The target was bacterial L-fucose mutarotase: MLKGIDQRLTAEILHMLMSMGHGDSVLLCDVNHPAAEIARHTVAGKVLHMAGSDLPAAIGALLSLMPLDTFIPEPVQRMKVVGDPEAQLPLFSEIQSVVNEIEGRDVGMGALDRFEFYAAARNCFGVIRTSDSGPYGCFILTKGVINLPPVISVNL

The starting design was a 91-residue minibinder: GELKAPPDIDEGEIARIRVDDPNGNVLYILLSARKDLDGNLRFRVLSQAVTREDDDPDEPPRPSPIEVYTFETFDEAAAKVRELIEAFANR

Predicted structure:
Amino acid sequence: MLKGIDQRLTAEILHMLMSMGHGDSVLLCDVNHPAAEIARHTVAGKVLHMAGSDLPAAIGALLSLMPLDTFIPEPVQRMKVVGDPEAQLPLFSEIQSVVNEIEGRDVGMGALDRFEFYAAARNCFGVIRTSDSGPYGCFILTKGVINLPPVISVNL
Amino acid sequence: GELKAPPDIDEGEIARIRVDDPNGNVLYILLSARKDLDGNLRFRVLSQAVTREDDDPDEPPRPSPIEVYTFETFDEAAAKVRELIEAFANR
């Protein structure tokens, strides 16, 4: 147990977050997601577990330490509902609210079709599986930086 | 604006580049460096564009999927950055 560290953040999760660099990403997912297959492609190479947590709690715990990127428009990405890509599940609004509250801003959340999401997930640094049993509980979060140089602007 | 390698490259963000075209489209590029498990420096280029569809100019611009590229050298990563900017400019 550590002061100031959410207890859901296990030693393995903390090690992964410390190892991630700028623009690296992490997948948080529900119990239905093919986490083991995806994780084999990631730098971490295995599934990490945030047991006893639903997605809103897990994202809250993660973002208590990991900064989200503030430069790209959509540092959070979700999966589109198969067969109904415009569907807005209650979970999506709930996650949006948690992320916005912690970051103190309106954070962009993108939506990828299923195959795009799996491809992006395999590019993650690692995979964290939660105890959430709901569908479409999968989110890719892009780690930011704390002390940034100025943005280089190009006007075409 | 030519990208140049820092004198003592280490892990961290090298550059954040925003490219605006005359039509209000934007390309975002993040160039960073990170050591792999063997201690070798790797260079990452992450990009995302926000573009308006040509056939519906009144619709708001939409973000693209994020693309990520990894290279062994700064020069390769810098070349990719230039390629992405040129492709965006010529779309």

The binder's first strand paired backbone to backbone with the target's C-terminal I152, V154 and L156. Its second and third strands covered target H22 to D24 and F71 to E74. All structures here were predicted, and every binding outcome was computed from them rather than measured.

## Mutant 1

The binder substitutions were D to E at position 21, R to K at 34 and R to V at 44; predicted binding weakened relative to the start. Both arginines had formed salt bridges with target D24, which valine cannot do. No reliable pose emerged to confirm that explanation.

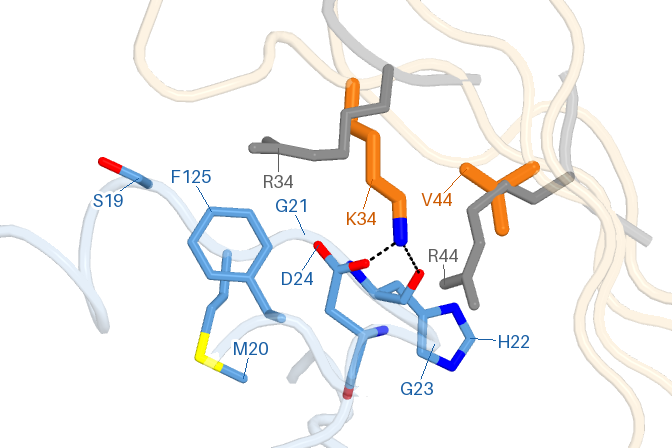
R to K at 34 and R to V at 44 near target D24 and F125, with old side chains gray, new ones orange and target residues blue. Dashes in these pictures mark polar contacts in a single prediction; only those that persist from model to model count as bonds in the text.

## Mutant 2

The binder bearing G to Y at position 12, I to S at 66 and A to M at 89 underperformed the start in prediction. Binder I66 had rested against target I72 and Q77. Small, polar serine may have surrendered that packing, although the new pose was uncertain.

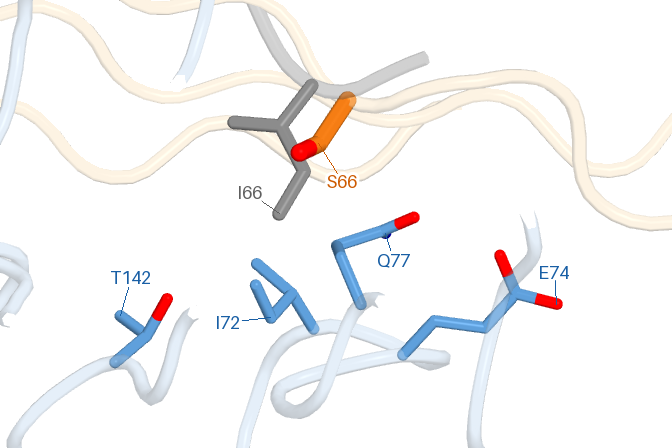
I to S at 66 near target I72 and Q77.

## Mutant 3

With R to W at position 16, L to R at 30 and Q to Y at 48, binding was expected to be poorer. Binder R16 had hydrogen-bonded to target P149's backbone, L30 had touched target H22, and Q48 had hydrogen-bonded to target E74. Any of these could have suffered; the complex could not be modelled confidently.

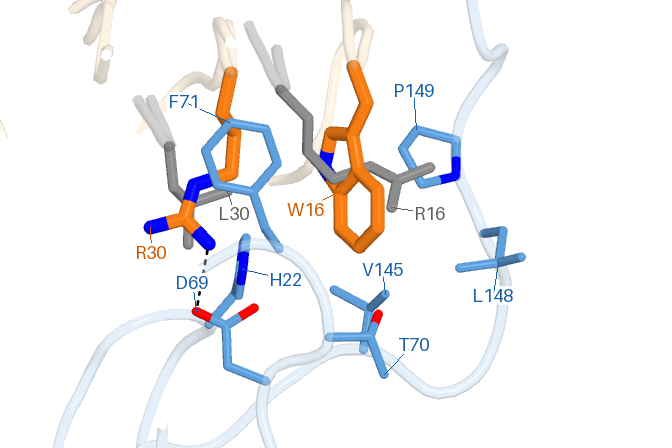
R to W at 16 and L to R at 30 near target H22, F71 and P149.

## Mutant 4

The variant with L to A at position 37 and L to R at 46 was predicted to perform far worse. Only binder L46 had made steady contacts, with target G23 and I72. Long, charged arginine perhaps fitted poorly there, but no dependable pose resulted.

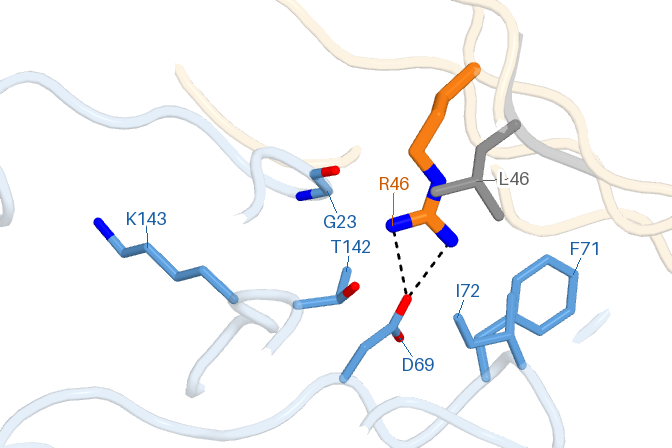
L to R at 46 near target G23 and I72.

## Mutant 5

For L to F at position 30, R to M at 44 and L to F at 46, the computed call was weakened binding. Methionine could not preserve the salt bridge to target D24, and the rings may have crowded target H22 and G23. The binder's placement remained unresolved.

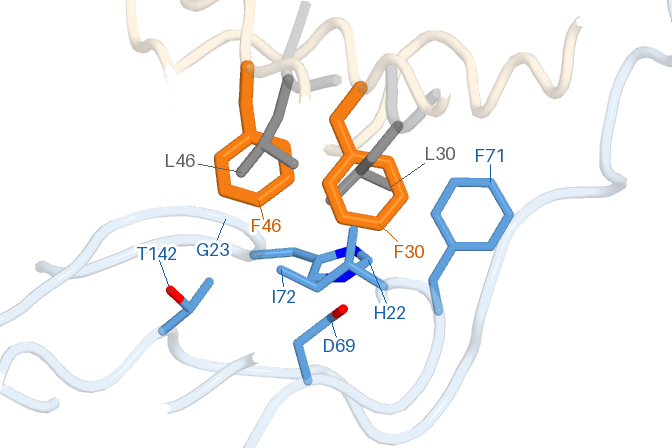
L to F at 30 and 46 near target H22, G23 and I72.

## Mutant 6

The binder bearing R to I at position 16, R to V at 18 and D to F at 20 greatly underperformed the start in prediction. All three positions had paired with the target's backbone, but binder R16's side chain also lay against target F71, L148 and V151. Losing that reach was a plausible cause, unconfirmed without a trustworthy pose.

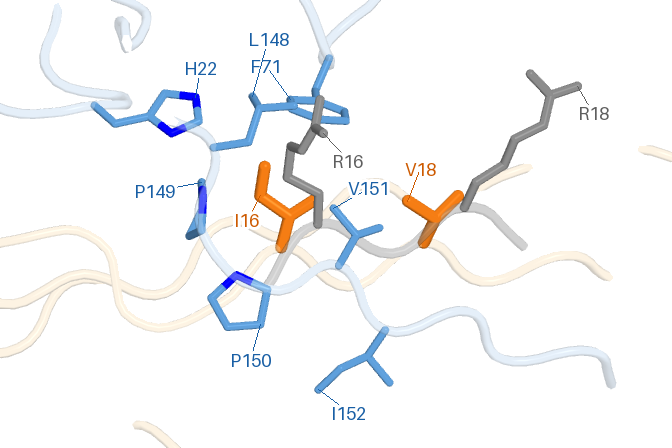
R to I at 16 and R to V at 18 near target F71 and V151.

## Mutant 7

With I to V at position 17 and P to V at 63, binding was expected to be better. Binder V17 retained contact with target I152, while V63 touched target P73 as well as E74. Binder Q48 also settled against target E74. Broader packing on this loop may have helped, and both substitutions entered the best design so far.

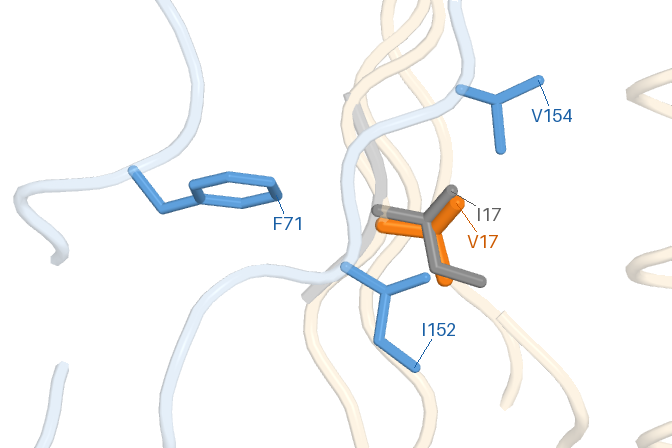
I to V at 17 near target I152 and V154.

## Mutant 8

The variant with L to W at position 46 and V to W at 50 was predicted to perform worse than mutant 7. Binder W50 added target E74 to its P73 contact, but W46 lost target G23. Binder L30 and S32 lost interactions with target H22, suggesting that the bulky rings displaced the sheet.

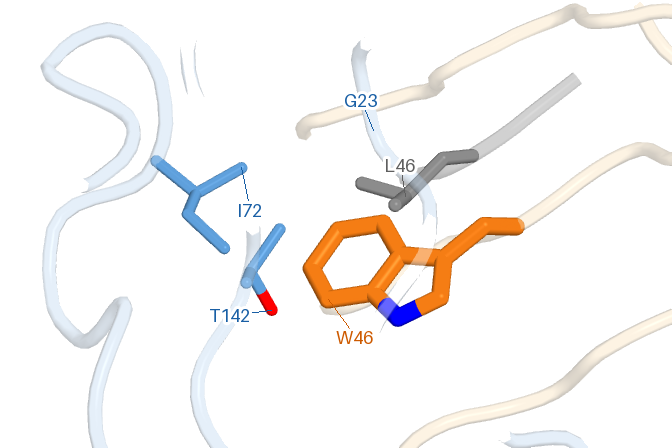
L to W at 46 near target G23 and I72.

## Mutant 9

For D to G at position 10, L to A at 30 and L to H at 46, predicted binding was essentially unchanged. Binder A30 kept target F71 but lost H22 and I72. Binder H46 gained target H22 and a hydrogen bond to target D69, possibly compensating. Mutant 7 was retained.

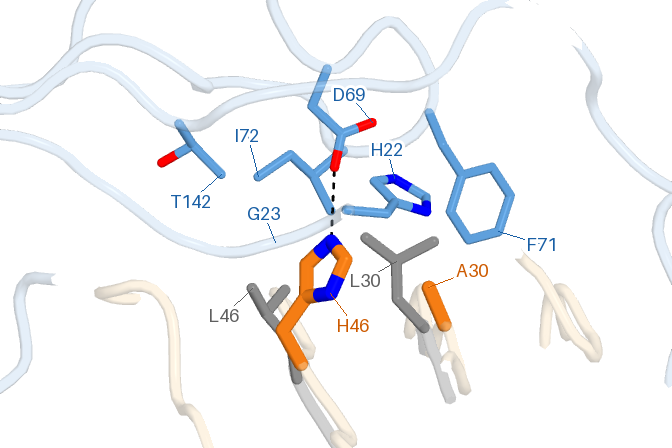
L to H at 46 and L to A at 30 near target H22, D69 and F71.

## Mutant 10

The binder bearing K to R at position 4, L to H at 46 and E to L at 53 underperformed mutant 7 in prediction. Here histidine hydrogen-bonded to target G23's backbone but lost target I72, perhaps a poor exchange. The other substitutions made no steady target contact, though indirect effects remained possible.

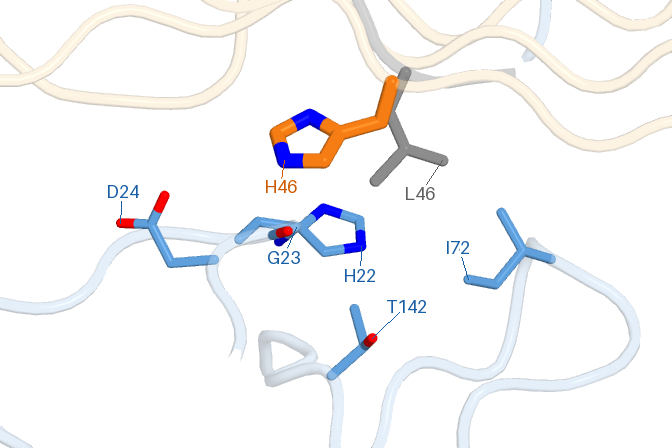
L to H at 46 near target G23 and I72.

## Mutant 11

With G to S at position 1 and L to A at 30, binding was expected to be comparable. Leucine had contacted target H22, F71 and I72, whereas alanine only grazed the first two, so that packing appeared dispensable. Neither substitution was kept.

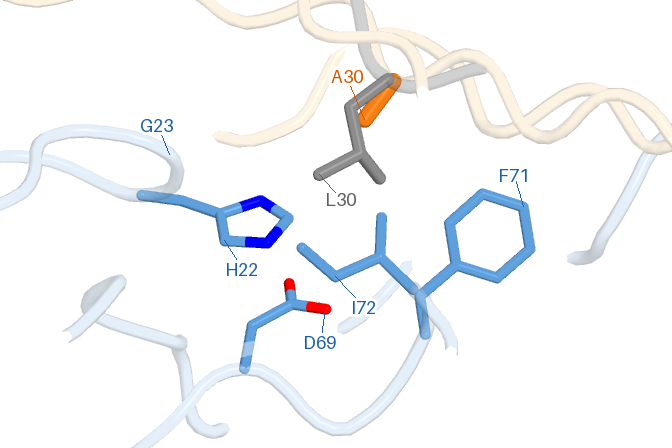
L to A at 30 near target H22, F71 and I72.

## Mutant 12

The variant with E to P at position 13, V to T at 26 and L to H at 46 was predicted to perform better, becoming the best design so far. Binder P13 kept target H22 and P149 and added V145, while binder R16 gained a backbone hydrogen bond with target P150. Binder T26 made no steady contact, and H46 behaved as in mutant 10. Rigid, nonpolar proline may have suited this largely hydrophobic patch, but its contribution was not isolated.

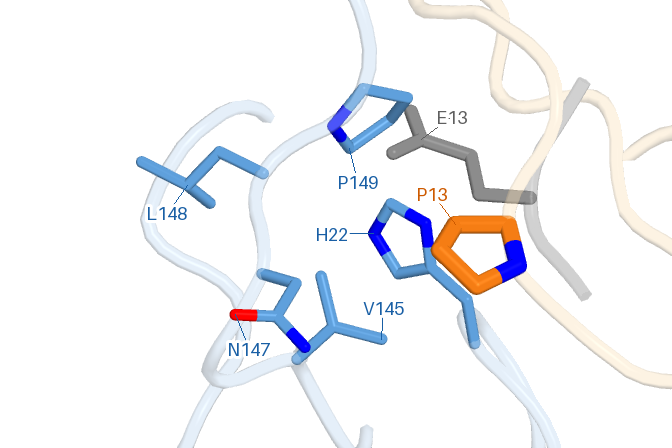
E to P at 13 near target H22, V145 and P149.

## Mutant 13

For R to V at position 18, L to A at 30 and A to E at 89, computed binding roughly matched mutant 12, which was retained. Binder V18 preserved the backbone pairing and added target V151, consistent with valine's liking for strands. Binder E89 still touched target L156. As A30 shed contacts, binder H46 again reached target D69.

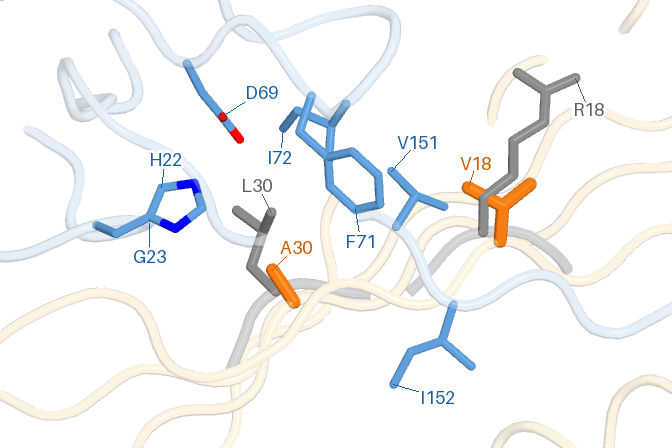
R to V at 18 and L to A at 30 near target F71 and V151.

## Mutant 14

The binder bearing P to Y at position 22, Y to I at 28 and I to L at 29 fell far below mutant 12 in prediction. Binder P22 had met target L156, and Y28 had spanned target F71, I72 and P73. Removing that broad aromatic surface may have been costly, but no convincing pose was found.

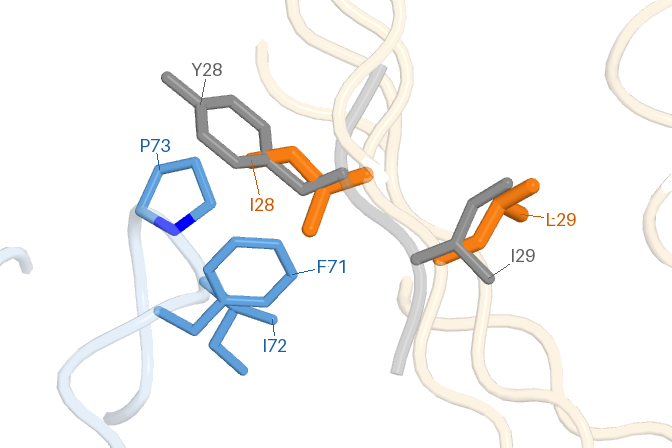
Y to I at 28 and I to L at 29 near target F71, I72 and P73.

## Mutant 15

With D to F at position 21, S to Q at 32 and P to E at 65, binding was expected to be much poorer. Binder F21 kept target L156, and Q32 added a hydrogen bond to target D24. However, binder E65 approached target E116, suggesting charge repulsion, and binder P13 lost target H22 and V145.

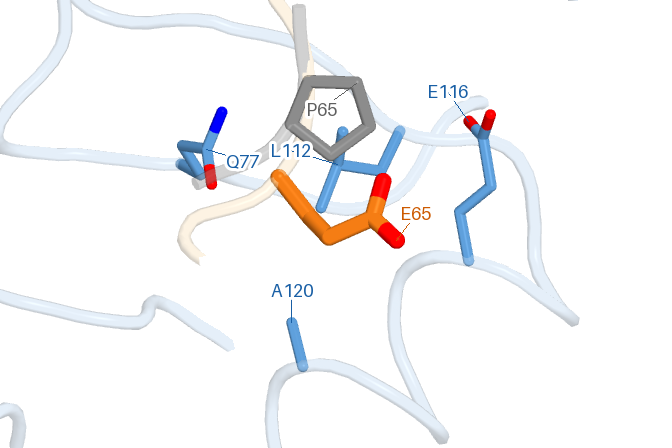
P to E at 65 near target L112 and E116.

## Mutant 16

The variant with R to E at position 34 and Q to H at 48 was predicted to perform far worse. Glutamate put a negative charge where arginine had paired with target D24, and histidine may have missed glutamine's hydrogen bond to target E74's backbone. With the pose uncertain, both explanations remained inferences.

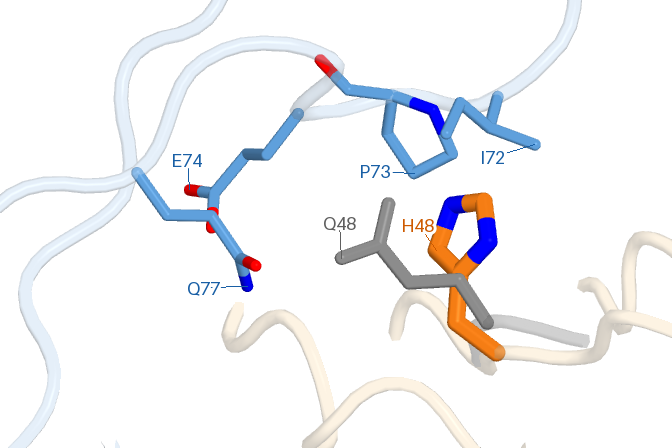
Q to H at 48, laid onto the earlier design's pose, near target P73 and E74.

## Mutant 17

For A to P at position 15, L to Q at 30 and L to A at 37, predicted binding weakened sharply. Binder Q30 only skimmed the target, and A37 lost target V43. Binder P15 engaged target I152 while V17 lost it, suggesting that proline distorted the pairing strand.

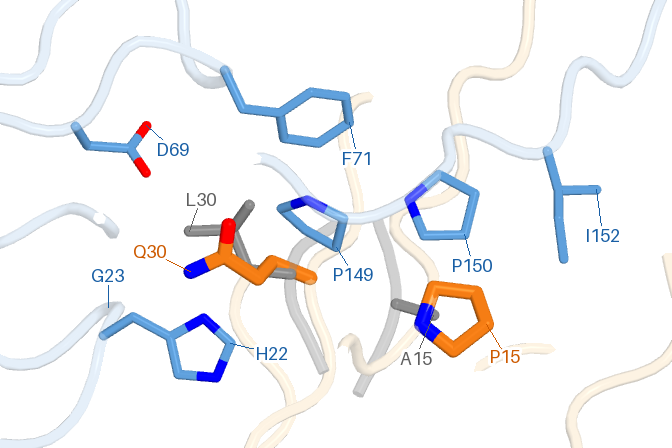
L to Q at 30 and A to P at 15 near target H22, F71 and I152.

## What the target favored

Mutant 12 was the best overall, with a confidently modelled interface and far better predicted binding than the start. It carried P13, V17, T26, H46 and V63: GELKAPPDIDEGPIARVRVDDPNGNTLYILLSARKDLDGNLRFRVHSQAVTREDDDPDEPPRVSPIEVYTFETFDEAAAKVRELIEAFANR

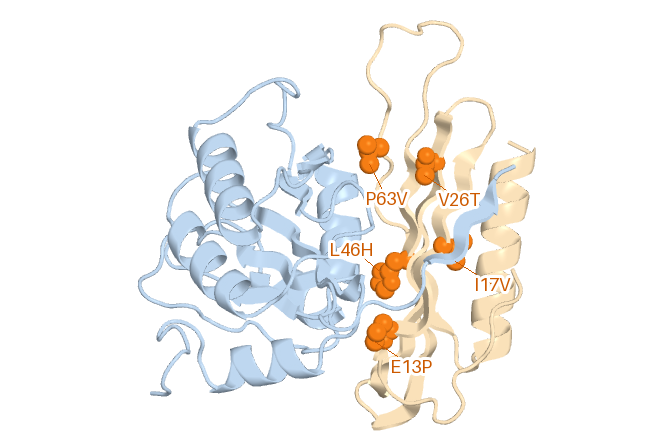
The final complex, with the target pale blue, the binder pale orange and side chains differing from the start as orange spheres.

The predictions favored a binder strand, positions 16 to 20, paired with the target's tail. Long R16 and nonpolar P13, V17 and V19 supplied the accompanying packing. They also favored arginines at binder positions 34 and 44 opposite target D24, and aromatic Y28, hydrogen-bonding Q48 and hydrophobic V63 and I66 over the target's F71 to E74 loop. Binder position 18 tolerated valine, 30 tolerated alanine, and 46 accepted leucine or, depending on context, histidine.

Because substitutions came in groups, individual warnings remained tentative. The predictions disfavored binders with arginine, phenylalanine or tryptophan at 46, proline at 15, or glutamate at 34 or 65, facing the target's acidic D24 and E116.